The binder covers a largely helical surface on the MerR-type helix-turn-helix domain of MerD, a transcriptional regulator from Pseudomonas aeruginosa. Small alanines and larger hydrophobic side chains form the middle of this patch, with polar and charged residues around it. Helices 1 and 3 of the 93-residue minibinder lie against it. All structures and binding outcomes described here are computed predictions, not measurements.

Target sequence: AYPVSRLALDAGVSVHIVRDYLLRGLLRPVACTPGGYGLFDDAALQRLCFVRAAFEAGIGLDALARLCRA

Starting binder sequence: SDEEDEEAKEEFKRKFKAVFKLILSLIEAGEATEEAIRRAKAGKRVLEELLKKLDSVKFTRKEKRYFRAALKFLINVIDRLVAKIREQIREMQ

Computed backbone of the complex, before any changes:
């Protein structure tokens, strides 16, 4: 597991984008540190890449959130 | 040509979006029917076709990485959905 900065670097997006997706419920951390920082794994990276592809294909964030909730 | 390359990318995206919408509609309808299974499997075949031709479409390296991950993710979603629907059908019998 690794922090948000590594997740963003590996996905090729800004940390601000990752934090926005976290607020929107499009991503969730796998765990949190005692200090309250989120930790992520390769499944989170795959999901972030999926979210980016959907965005690039013109899928709206509301529709994307509905699928991610299910 | 550049027009042909852009058309291929747009066709790819259109098919991707169509299957995304199909998956979402199947999940939200929640119908435990053989027709729902047939529709899910048809969507899976489209995703597999897109995965096979991804490298031939003139996306950037980053875009190809994103779409490869997304296609594999959605195929897994469909597999889980089909399994869930099949179990629900068995429970009704």
């Amino acid at each position: 597991a690794y922090p948000v900065s590594r997740l963003a670097l590996d996905a090729g997006v800004s940390v601000h984008i990752v934090r926005d997706y976290l607020l929107r419920g499009l991503l969730r951390p796998v765990a949190c540190t005692p200090g309250g920082y989120g930790l992520f794994d390769d499944a989170a990276l795959q999901r972030l890449c999926f979210v980016r592809a959907a965005f690039e294909a013109g899928i709206g964030l509301d529709a994307l959130a509905r699928l991610c909730r299910a | 040509s550049d027009e042909e390359d852009e058309e291929a990318k747009e066709e790819f995206k259109r098919k991707f979006k169509a299957v995304f919408k199909l998956i979402l509609s199947l999940i939200e309808a929640g119908e435990a029917t053989e027709e729902a299974i047939r529709r899910a499997k048809a969507g899976k075949r489209v995703l597999e076709e897109l995965l096979k031709k991804l490298d031939s479409v003139k996306f950037t390296r980053k875009e190809k990485r994103y779409f490869r991950a997304a296609l594999k993710f959605l195929i897994n979603v469909i597999d889980r959905l089909v399994a869930k629907i099949r179990e629900q059908i068995r429970e009704m019998q």

Each variant adds binder mutations to the baseline, the best design so far, and is compared with it.

Variant 1, E63K with F67D, is predicted to weaken binding. Binder Lys63 replaces a repulsion from target Glu56 with a salt bridge, which should be favorable. However, binder Phe67 rests against target Ala53 and Ala57, whereas Asp67 only grazes Ala53. Putting a charge in place of this hydrophobic cover probably outweighs the new ion pair.

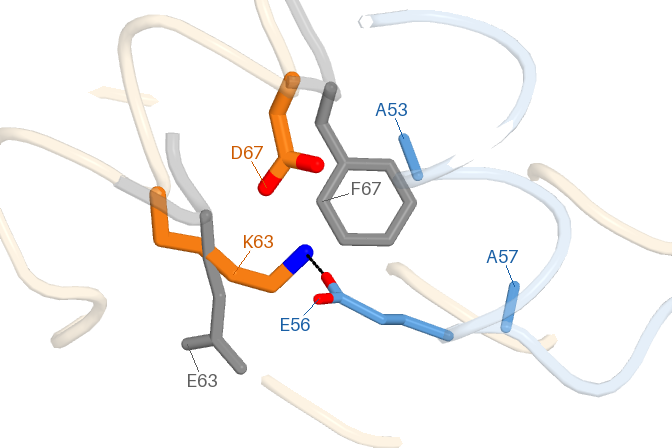
F67D and E63K beside target Ala53, Glu56 and Ala57, with old side chains gray, new ones orange and target residues blue. Here and below, any dashes link polar atoms that lie close in one sampled model; some don't hold up in repeat predictions, and the text doesn't count them.

Variant 2 combines E63Q and R65Q, which are predicted to strengthen binding. Binder Gln63 hydrogen-bonds to target Glu56 instead of repelling it, and binder Lys13 gains a salt bridge to the same glutamate. Binder Gln65 keeps the arginine's hydrogen bond to the backbone of target Asp10. Relief of repulsion is a plausible cause, though neither mutation is tested alone. This variant becomes the baseline.

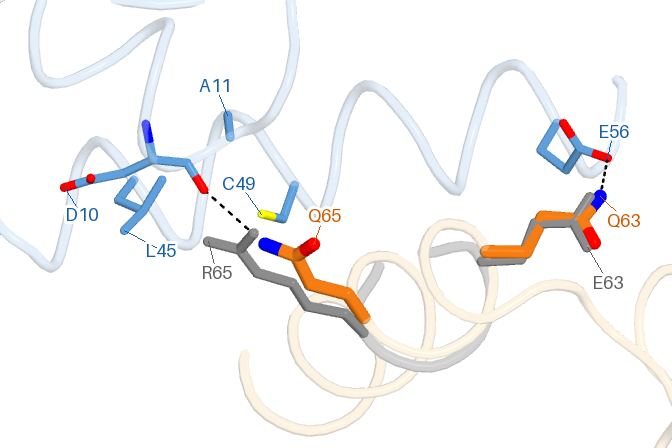
R65Q and E63Q with target Asp10, Ala11, Cys49 and Glu56.

In variant 3, Y66D and A70G leave predicted binding about the same, so the baseline stands. Binder Tyr66 hydrogen-bonds to the backbone of target Ala11 and lies against Cys49, Arg52 and Ala53. The aspartate gives up Ala11 and Cys49 but forms a salt bridge with Arg52, while binder Gly70 has less contact with target Phe50 than alanine does. Gains and losses may cancel.

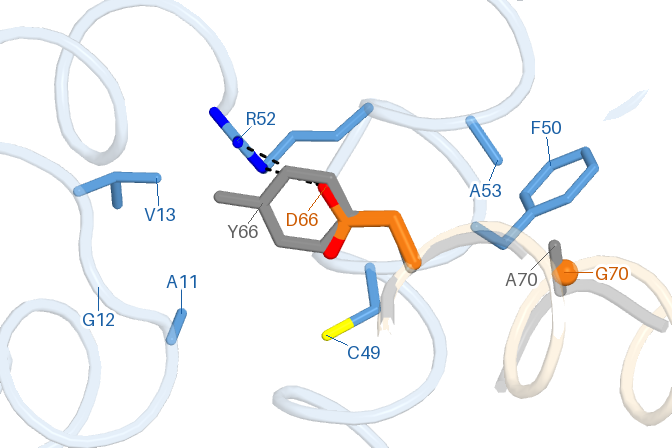
Y66D and A70G with target Ala11, Cys49, Phe50, Arg52 and Ala53.

For variant 4, F16L with L74F, the prediction is weaker binding. Binder Phe16 spans target Phe50, Ala53, Ala57 and Ile59, but the smaller leucine only brushes Ala57. Binder position 74 meets target Phe50 with either side chain, so the loss of the ring at 16 is the likelier cause.

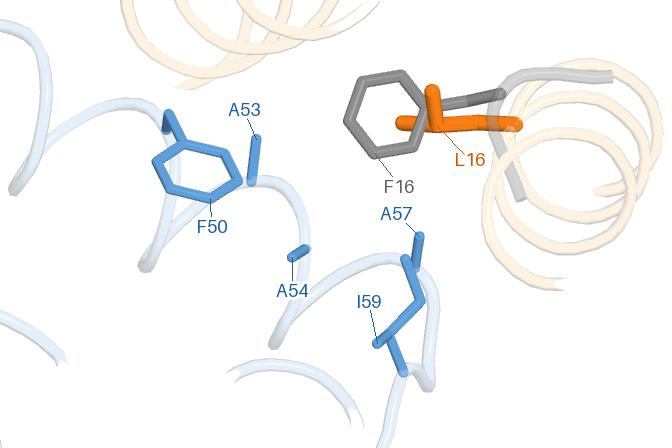
F16L with target Phe50, Ala53, Ala54, Ala57 and Ile59.

Variant 5 carries K17F and F73V and is predicted to weaken binding. Binder Phe17 contacts target Gly58 and Ile59, but its ring cannot replace the lysine's hydrogen bond to the Gly58 backbone. Binder Val73 still reaches target Phe50, trading Arg47 for Gln46. The salt bridge from binder Lys13 to target Glu56 also disappears, and any of these changes could contribute.

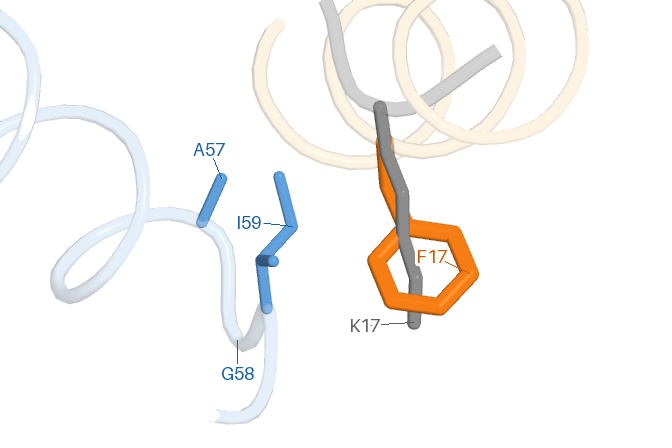
K17F with target Ala57, Gly58 and Ile59.

D2E and A29G, in variant 6, make little difference to predicted binding and are not retained. Both lie in helix 1, and neither position has a persistent contact with the target before or after mutation.

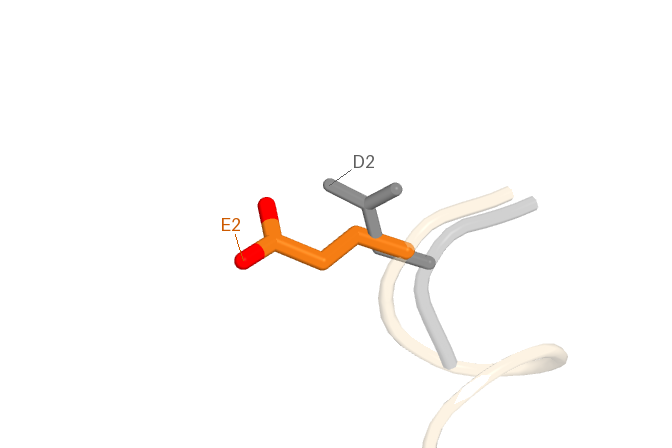
D2E, with no target residue near enough to be drawn.

Variant 7 pairs E28D with Q63R, and predicted binding is essentially unchanged. The shorter binder Asp28 preserves the salt bridge to target Arg66. Binder Arg63 forms one with target Glu56, but binder Lys13 loses its own, suggesting that one ion pair merely replaces another. The baseline remains variant 2.

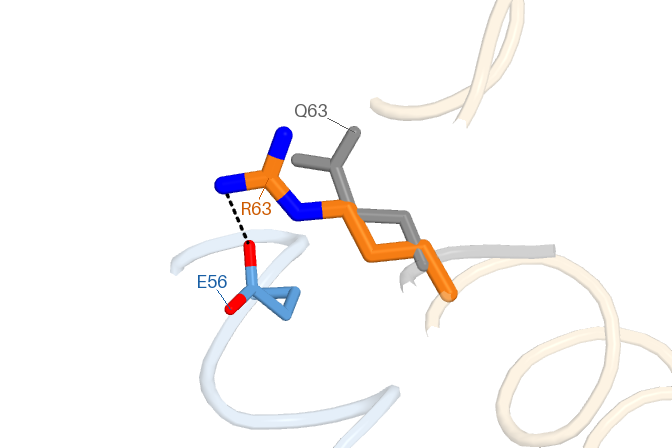
Q63R beside target Glu56.

Together, K13W and Y66D in variant 8 are predicted to weaken binding greatly. Binder Trp13 stays against target Ala57 but loses Glu56. Binder Asp66 again exchanges the hydrogen bond to target Ala11 for a salt bridge with Arg52. Elsewhere, binder Lys17 loses its backbone hydrogen bond and binder Phe20 leaves target Phe50. Since variant 3 tolerates Y66D, the bulky tryptophan may be unsettling helix 1, although A70G could have masked a cost of the aspartate there.

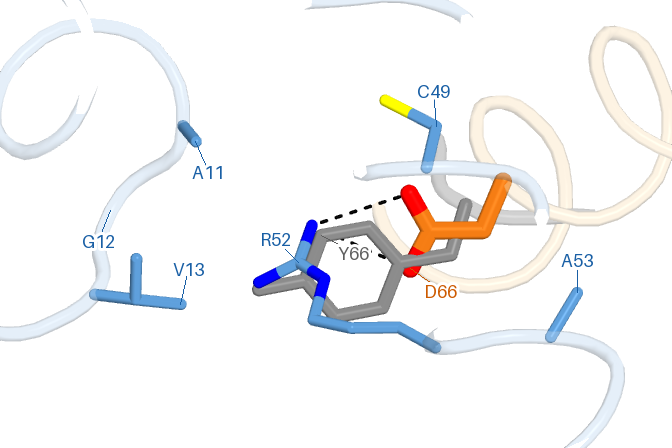
Y66D with target Ala11, Cys49, Arg52 and Ala53.

Variant 9, A70G with K72E, is predicted to strengthen binding. In helix 3, glycine replaces the alanine's packing against target Phe50 with glancing contacts to Phe50 and Ala53. Binder Glu72 just reaches target Gln46, where the lysine has no lasting contact. These small changes do not explain the gain. Both mutations enter the baseline.

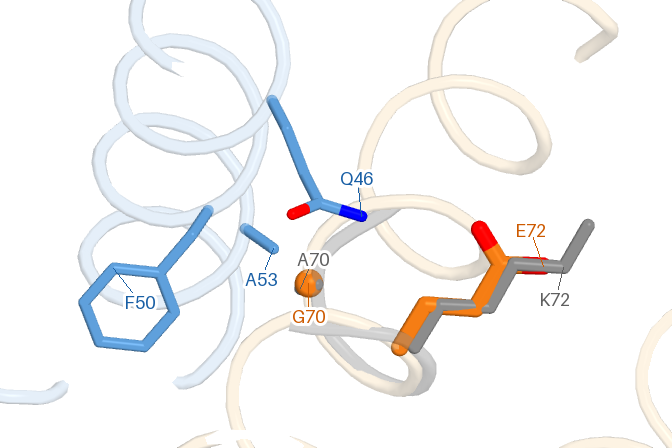
A70G and K72E with target Gln46, Phe50 and Ala53.

With F20L and A69T, variant 10 is predicted to bind much more weakly. Binder Phe20 sits among target Phe50, Ile59, Ala63, Leu64 and Leu67. Leucine keeps Phe50 and Ile59 and adds Ala54, but no longer reaches the others. Binder Thr69 retains the alanine's contacts with target Gln46 and Cys49, so poorer filling of the hydrophobic patch by Leu20 is the more probable explanation.

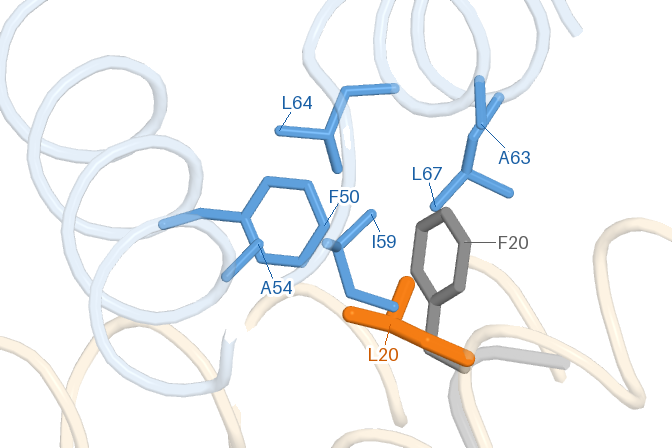
F20L with target Phe50, Ala54, Ile59, Ala63, Leu64 and Leu67.

Variant 11 introduces K21F and L71A, which are predicted to strengthen binding slightly. Binder Lys21 makes no regular target contact, whereas Phe21 settles against target Ala63, perhaps widening the hydrophobic face of helix 1. Binder position 71 stays out of the interface, though an indirect effect is possible. This variant is the new baseline.

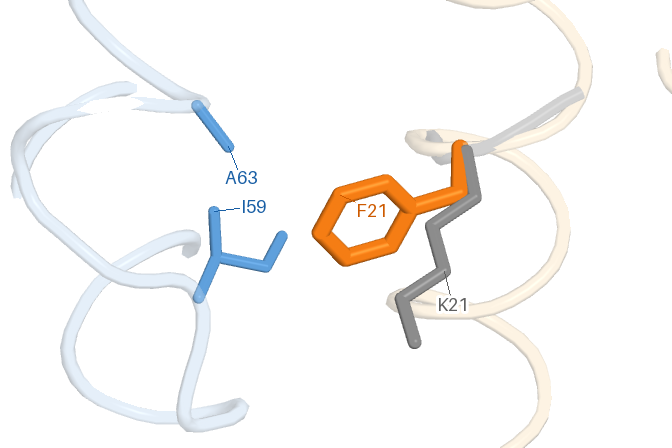
K21F with target Ile59 and Ala63.

In variant 12, Y66T and G70I are predicted to weaken binding severely. The binder can no longer be placed reliably, so its new contacts are unknown. Threonine is probably too short to reproduce the tyrosine's interactions, and isoleucine may crowd target Phe50 and Ala53, but the two effects cannot be separated.

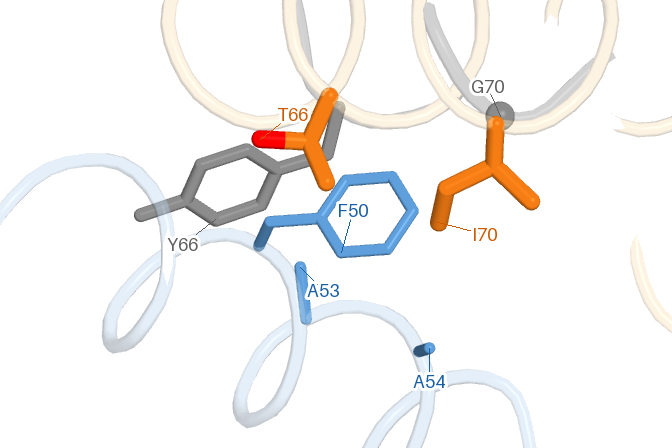
Y66T and G70I with target Phe50, Ala53 and Ala54, the old binder superimposed on the new pose.

Variant 13, E49Q with N76D, has no appreciable effect on predicted binding and is set aside. Binder position 49, in helix 2, has no stable target contact with either side chain, and binder Asp76 loses only the asparagine's faint touch on target Gln46.

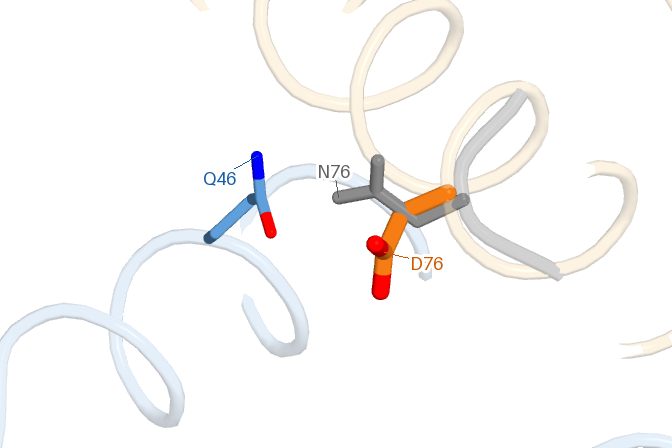
N76D near target Gln46.

The mutations of variant 14, A8F and Y66Q, are predicted to weaken binding. Binder position 8 remains outside the interface. Binder Gln66 keeps target Arg52 and Ala53 but loses Cys49 and the hydrogen bond to Ala11. Unlike aspartate at this position, it gains no salt bridge in return, which may account for the result.

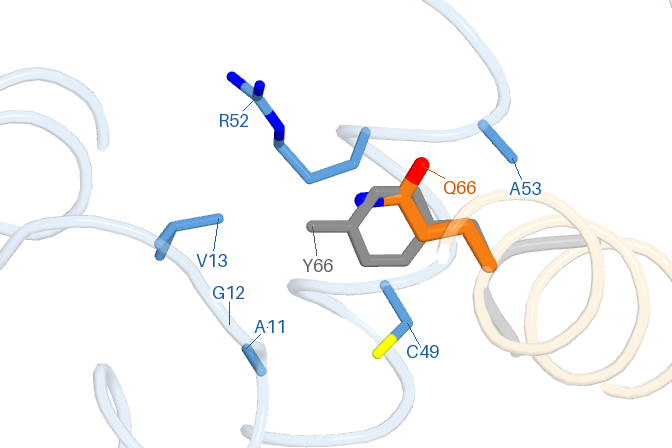
Y66Q with target Ala11, Cys49, Arg52 and Ala53.

Variant 15 carries Q65R and M92R, and predicted binding holds roughly level, so neither is kept. Binder position 92 makes no sustained target contact. Binder Arg65 loses target Cys49 but preserves the hydrogen bond to the Asp10 backbone. The tolerance of this reversal suggests that E63Q matters more than R65Q in variant 2.

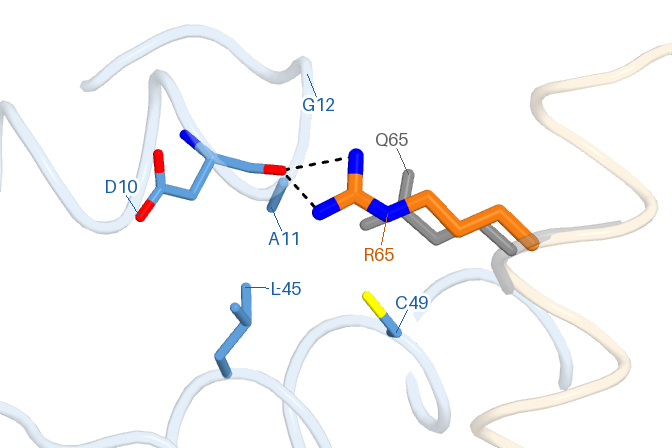
Q65R with target Asp10, Ala11, Leu45 and Cys49.

The best design overall is variant 11, which carries K21F, E63Q, R65Q, A70G, L71A and K72E. It is predicted to bind far more strongly than the starting design, and its interface is modelled with confidence.

Final binder sequence: SDEEDEEAKEEFKRKFKAVFFLILSLIEAGEATEEAIRRAKAGKRVLEELLKKLDSVKFTRKQKQYFRAGAEFLINVIDRLVAKIREQIREMQ

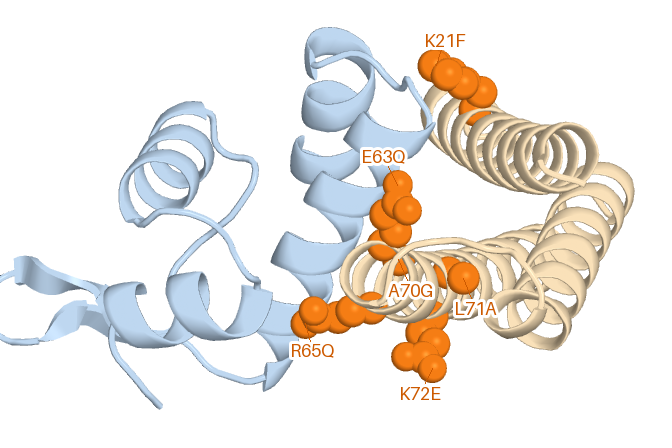
The final complex, with the target pale blue, the binder pale orange and side chains that differ from the start as orange spheres.

Against this target, the predictions favor a broad hydrophobic face rich in aromatic rings. On binder helix 1, Phe16 and Phe20 cover the patch around target Phe50 and Ile59, while binder Phe21, Ile23, Leu24 and Ile27 extend the cover along target Ala63, Leu67 and Ala70. On binder helix 3, Phe67 meets target Ala53, and binder Phe73 and Leu74 meet target Phe50. Tyrosine at binder position 66 supplies both packing and a backbone hydrogen bond, and position 70 appears to suit a small residue.

Around this face, the predictions favor matched polar partners: binder Lys17 and either glutamine or arginine at 65 for the target backbone, an acid at 28 for target Arg66, and binder Lys13 with glutamine or arginine at 63 beside target Glu56. Because the mutations come in pairs, the features to avoid are inferences: negative charge at binder position 63 or 67, leucine at 16 or 20, aromatic replacements at 13 or 17, smaller neutral residues at 66 or 73, and bulk at 70.